# A minibinder against a Cellulomonas excisionase-family DNA binding protein

Target sequence: MSATAQVHITTDRSPVVREDRVLNVVVENDDRLLLTVVEAARRLGIGRTLMYDLLAAGEITSVHVGRLHKIPVAALEAYVARLTATVPGVR

Starting binder, 79 residues: SVRMVQRRFEVAYRRLARRAGRRVMRAARRLRRYIRRFVRRGPSEANERRARVAVSMLEDEGLDARRFSRFVSRMIAAS

The predicted pose of the binder on its target:
């Protein structure tokens, strides 16, 4: 069941409220440092198939926490930085 | 031995193929490729990474992939 309300308030930079505090309202602002493949793909705005291909190619670093396969947010940021540095016409 | 692990994997693979859909079978075929590569060429970081991603694909399709993860671990330990 996906009953998450779309009207939320977060610590800051929320589309609804821009505050630097922690609130008790349900907001999809996730501060987790380690993501699942699905969450990482969503953060990049790409599909799961492409995410798996990037992981398999070693383009995005992942880690294991026990048996859990997780993608650090820093690995996503590093990937985006490399893209913007290597694409012609993009700084 | 790596060949024994491979044989047990092939049994599990065939059982999966009888009922699994296209997405699951895409992941399973990748894993089979990388298991076979362990047998032929021994371990490598790239092959291990690819095998682990294939297991992750199975998990994301709702399969209890603990058995398949163990195959990868056993291949690494045996090689």
């Amino acid at each position: 069941m996906s009953a998450t309300a779309q009207v939320h308030i977060t610590t800051d930079r929320s589309p609804v409220v821009r505050e630097d505090r922690v609130l008790n309202v349900v907001v999809e602002n996730d501060d987790r440092l380690l993501l699942t493949v699905v969450e990482a793909a969503r953060r990049l705005g790409i599909g799961r198939t492409l995410m798996y291909d990037l992981l398999a190619a070693g383009e995005i670093t992942s880690v294991h926490v026990g048996r859990l396969h997780k993608i650090p947010v820093a690995a996503l940021e590093a990937y985006v930085a490399r893209l913007t540095a290597t694409v012609p016409g993009v700084r | 031995s790596v060949r024994m692990v491979q044989r047990r994997f092939e049994v599990a693979y065939r059982r999966l193929a009888r009922r699994a859909g296209r997405r699951v079978m895409r992941a399973a075929r990748r894993l089979r490729r990388y298991i076979r590569r362990f047998v032929r060429r021994g371990p490598s970081e790239a092959n291990e990474r690819r095998a682990r991603v294939a297991v992750s694909m199975l998990e994301d399709e709702g399969l209890d992939a603990r058995r398949f993860s163990r195959f990868v671990s056993r291949m690494i330990a045996a090689s």

The site on this DNA binding domain-containing protein centered on a helix carrying R48, Y52, D53, L55 and A56, with H64 and H69 on nearby strands. Binder helix 3 lay against it, with R49 and R50 at target A56, V53 and M57 on target Y52, and S56 at target H69.

Every structure and every effect on binding described here was computed, not measured. Each step was made on the baseline, meaning the best design up to that point.

## Around the rim

Step 1 combined R37L, R52S and L63I, and predicted affinity was lower. None of these binder residues had touched the target steadily, yet the variant could not be placed with confidence. The contacts did not explain the loss.

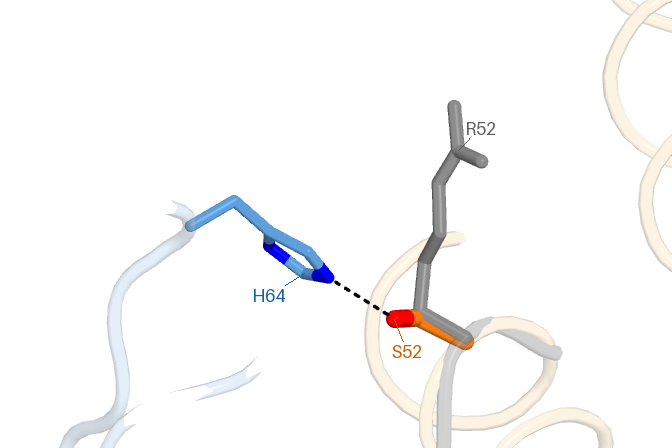
Binder R52S beside target H64, with the old side chain gray, the new one orange and target residues blue. Throughout, dashed lines are the polar contacts of just the one model drawn; the text goes by what most predictions agree on, which may be fewer bonds.

Step 2, N47E with S73D, left predicted affinity about unchanged, so the starting design remained the baseline. Neither position made steady contact, but the pose shifted. Binder R8 gained a hydrogen bond to target H64 while binder R30 lost its salt bridge to target D53, and one like-charge pairing replaced another. These changes may have offset each other.

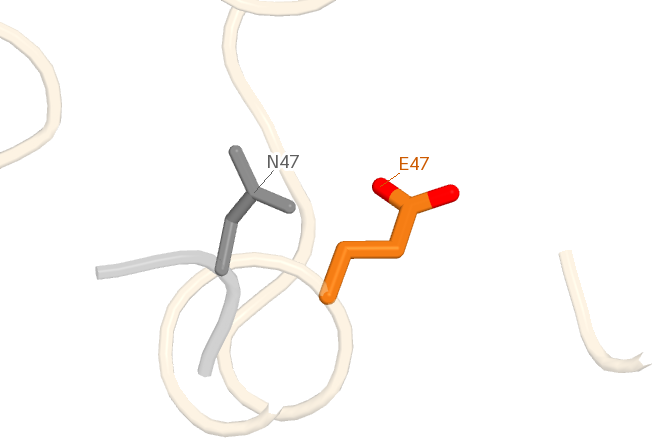
Binder N47E, with no target residue near enough to draw.

## Helix 3 and the adjoining loop

In step 3, R52G, S56D and D60N were strongly disfavored by the calculation. Binder S56 had hydrogen bonded to target H69, and binder D60 to target Y52, whereas the variant had no reliable pose. A charge in the serine's place, altered hydrogen bonding or a helix loosened by glycine could each have contributed.

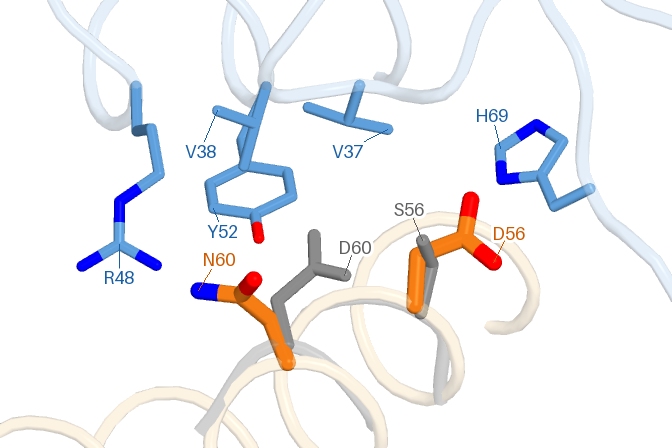
Binder D60N and S56D overlaid on the earlier pose, with target V37, V38, R48, Y52 and H69.

Step 4 paired R23M with R49P and gave much lower predicted affinity. Removing binder R23 might have eased repulsion from target R48, but binder R49 had hydrogen bonded to the backbone of target A56. Proline cannot donate that bond and tends to disrupt helices, which may be why no convincing complex emerged.

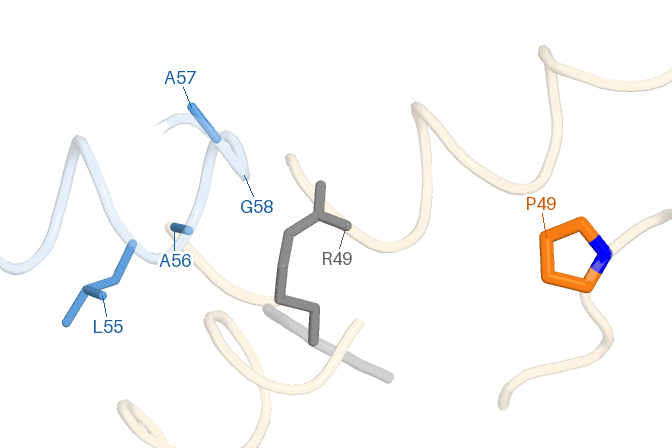
Binder R49P overlaid on the earlier pose, with target L55, A56, A57 and G58.

S56W, D60V and R66Q, in step 5, also lowered predicted affinity sharply, leaving the placement uncertain. Glutamine removed a positive charge near target R67. However, valine could not keep the aspartate's hydrogen bond to target Y52, and tryptophan may have been too bulky beside target H69.

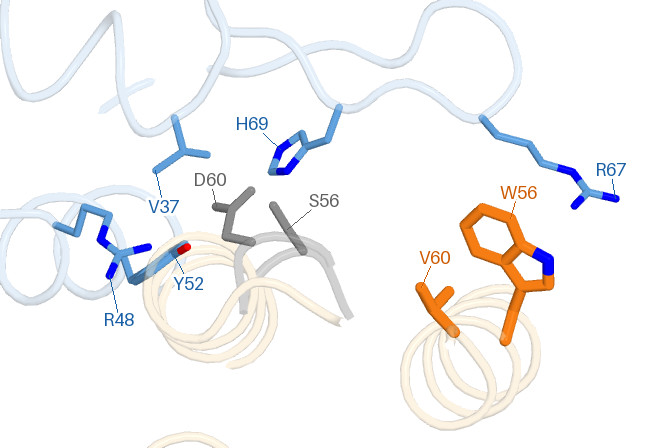
Binder S56W and D60V overlaid on the earlier pose, with target V37, R48, Y52, R67 and H69.

Step 6 introduced R23E, R49K and V53P, which the calculation heavily disfavored. Binder V53 had nestled against target Y52, L55 and A56, the nonpolar middle of the site. No dependable pose remained. Proline plausibly distorted helix 3, although its effect was not isolated.

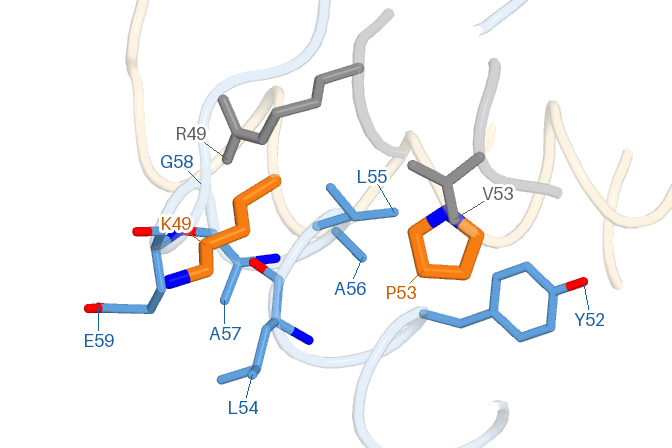
Binder V53P and R49K overlaid on the earlier pose, with target residues including Y52, L55, A56 and G58.

M57I alone made up step 7, and predicted affinity fell steeply. The methionine had rested against target Y52, and with isoleucine the binder could not be confidently docked. Both are hydrophobic, so the reach and flexibility of methionine probably mattered.

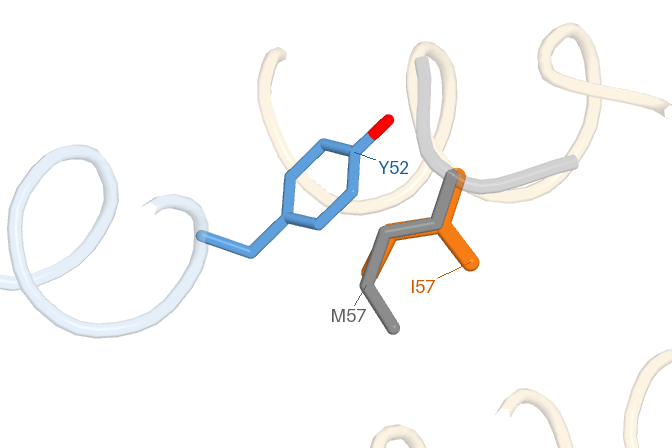
Binder M57I beside target Y52.

Step 8 combined L63F and S69E, raised predicted affinity and became the baseline. Binder position 63, in the loop, made no steady target contact before or after, while E69 on helix 4 only grazed target R67. An acid suits that positive neighbor, and phenylalanine might have steadied the binder itself, but this step could not separate them.

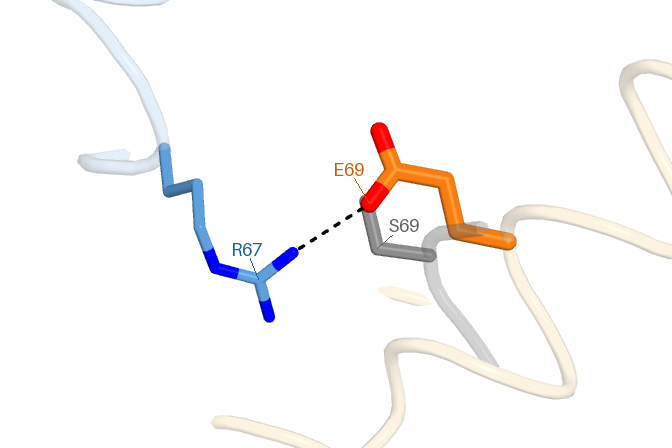
Binder S69E beside target R67.

With M57A in step 9, predicted affinity was far below the new baseline. The model found no trustworthy pose, presumably because alanine was too short to cover target Y52 as methionine had.

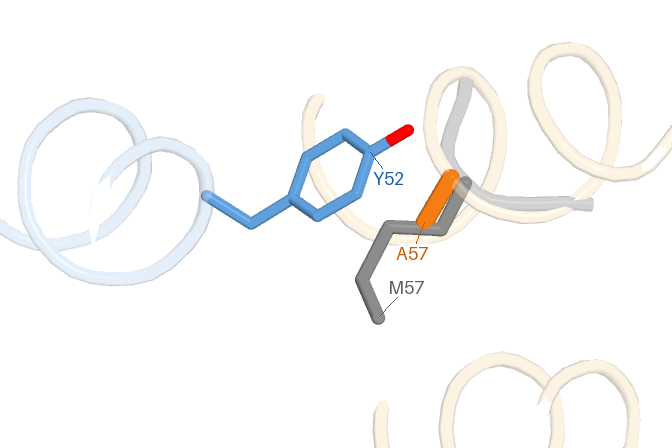
Binder M57A overlaid on the earlier pose, with target Y52.

Step 10, S56Y, was strongly disfavored by the calculation. The serine had both touched and hydrogen bonded to target H69, while the tyrosine variant lacked a clear binding mode. Together with the earlier aspartate and tryptophan variants, this suggested a spot suited to a small, uncharged side chain.

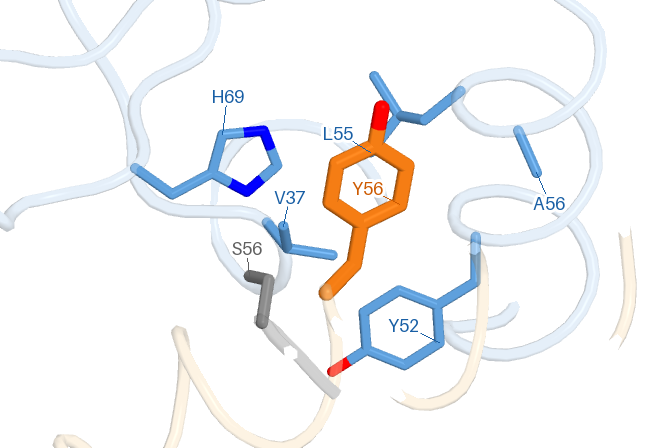
Binder S56Y among target V37, Y52, L55, A56 and H69.

## The side facing target A56

Step 11 made R26D and R50N, and predicted affinity dropped. Binder position 26 lost its glancing contact with target T49, and N50 only brushed target A56, where arginine had packed. Elsewhere, binder R49 and R52 gained contacts with target L55 and H64 respectively, but binder D60 stopped packing against target Y52. Thinner coverage of target A56 and Y52 may have outweighed the gains.

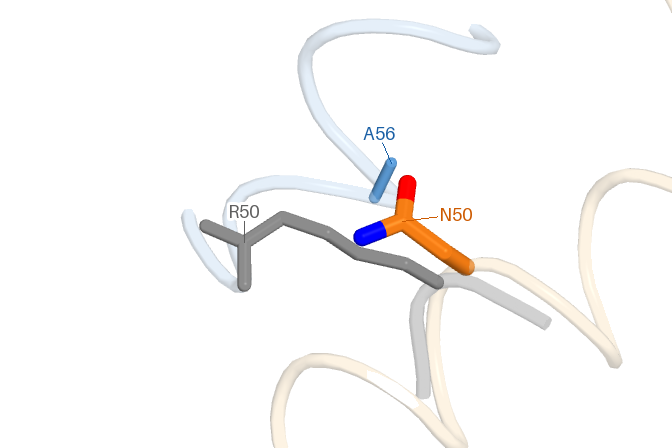
Binder R50N beside target A56.

R30W, R49V and D60Y followed in step 12, with far lower predicted affinity. The replaced residues had supplied, in order, a salt bridge to target D53, hydrogen bonds to the backbone of target A56 and A57, and a hydrogen bond to target Y52. The pose became unreliable, and no single mutation could be blamed.

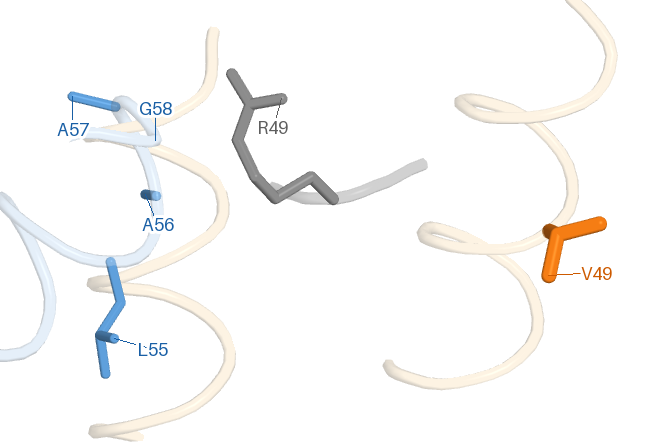
Binder R49V overlaid on the earlier pose, with target L55, A56, A57 and G58.

Step 13 brought P43A, R50F and S73D, which the calculation favored, and all three entered the baseline. Only F50 touched the target steadily, packing against A56, whose methyl group suits a nonpolar partner. The pose shifted, and binder R8 and E59 gained hydrogen bonds to target H64. Binder R23 no longer sat near the like charge of target R48, while binder R30 lost its salt bridge and binder S56 its hydrogen bond.

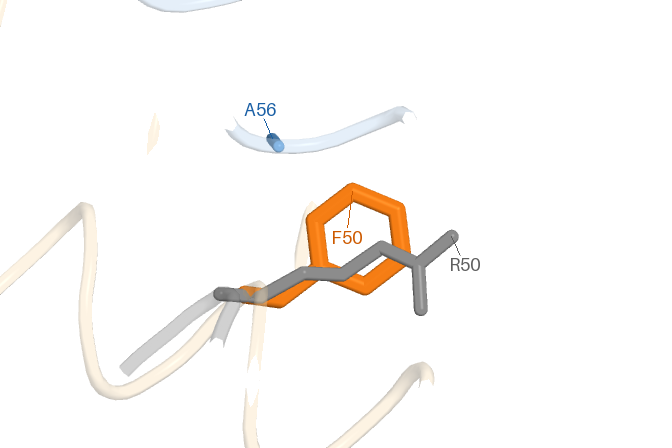
Binder R50F beside target A56.

## The loop and the length of helix 3

Step 14 was the reversion F63L, and predicted affinity was much lower. Neither residue contacted the target steadily, though binder D60 lost packing against target H69 and binder F71 gained it against target Y52. The phenylalanine therefore seemed to act indirectly, perhaps by holding the loop in shape.

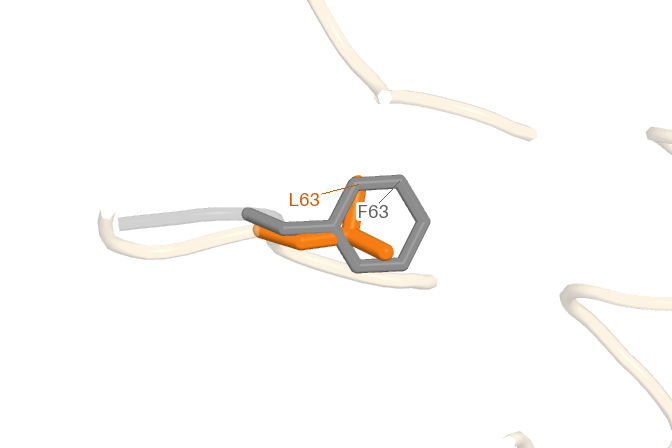
Binder F63L, with no target residue near enough to draw.

M57N, in step 15, was heavily disfavored by the calculation. A shorter, polar side chain replaced the one lying on target Y52, and no credible pose resulted. As with isoleucine and alanine, the likely deficit was a long, flexible hydrophobic chain.

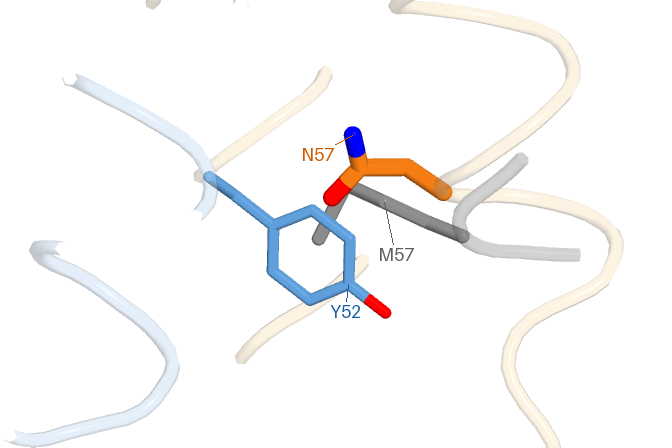
Binder M57N overlaid on the earlier pose, with target Y52.

Step 16 tested R52S alone, which gave higher predicted affinity and was kept. Neither side chain had a steady target contact, so the contacts offered no explanation. The same mutation had been part of the disfavored set in step 1, where its companions or the different background may have masked a benefit.

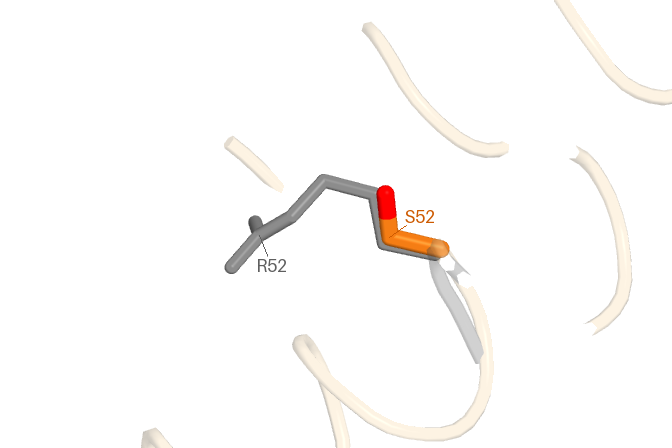
Binder R52S, with no target residue near enough to draw.

The reversion F50R in step 17 cut predicted affinity sharply. Without the ring against target A56, the binder could no longer be placed reliably. Arginine had served in the starting design, but this single change showed that the baseline now depended on phenylalanine.

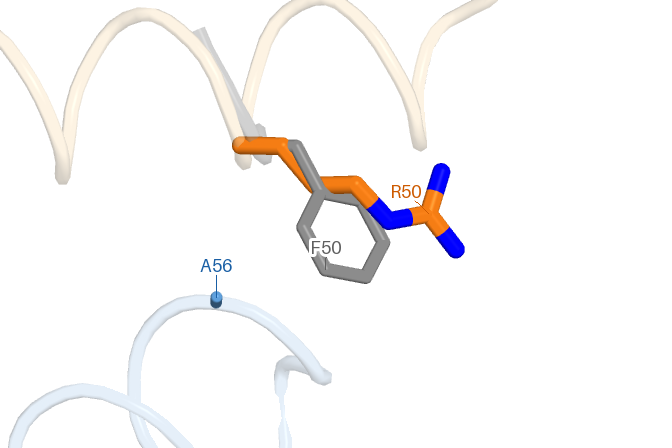
Binder F50R beside target A56.

Step 18 joined F50D with E59Y and was strongly disfavored by the calculation. Aspartate scarcely reached target A56, and tyrosine lost the glutamate's hydrogen bond to target H64. Binder D60 and G62 also lost hydrogen bonds to target H69 and R48 respectively. New ones from binder R8 and S56 apparently did not compensate.

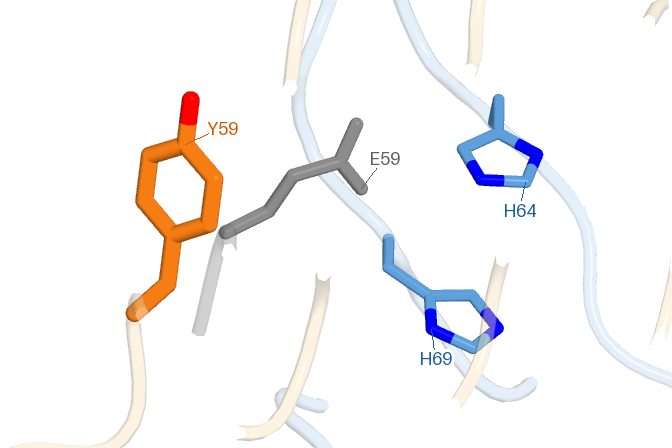
Binder E59Y with target H64 and H69.

## The whole interface

The best design overall came from step 16 and carried P43A, R50F, R52S, L63F, S69E and S73D. Its modelled interface was confident, and its predicted affinity was far higher than the starting design's.

Final sequence: SVRMVQRRFEVAYRRLARRAGRRVMRAARRLRRYIRRFVRRGASEANERFASVAVSMLEDEGFDARRFERFVDRMIAAS

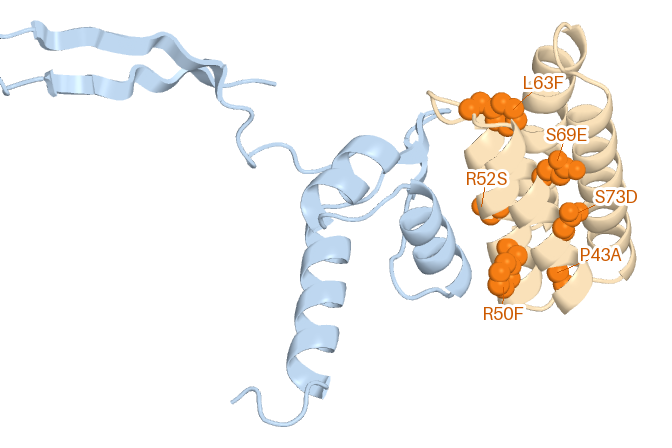
The final complex, with the target pale blue, the binder pale orange and side chains that differ from the start as orange spheres.

The predictions favored a hydrophobic face on binder helix 3: aromatic F50 on target A56, compact V53 against target Y52, L55 and A56, and flexible M57 on target Y52. Beside these, they preferred small, neutral S56 against target H69. Away from direct contact, they favored phenylalanine over leucine at binder position 63 and serine over arginine at 52.

Polar contacts surrounded that face in the favored model, though none was tested alone. Binder R49 hydrogen bonded to the backbone of target A56, binder R8 and E59 to target H64, binder D60 to target Y52 and H69, and the backbone of binder G62 to target R48. From helix 4, binder R67 hydrogen bonded to target T49 and binder R74 paired with target D53, while binder F71 added packing on target A56.

The calculations argued against shorter or branched residues at binder position 57, bulk at 56, and trading the ring at 50 for a charge. They also disfavored every combination that put proline in helix 3 or replaced binder R49 or D60.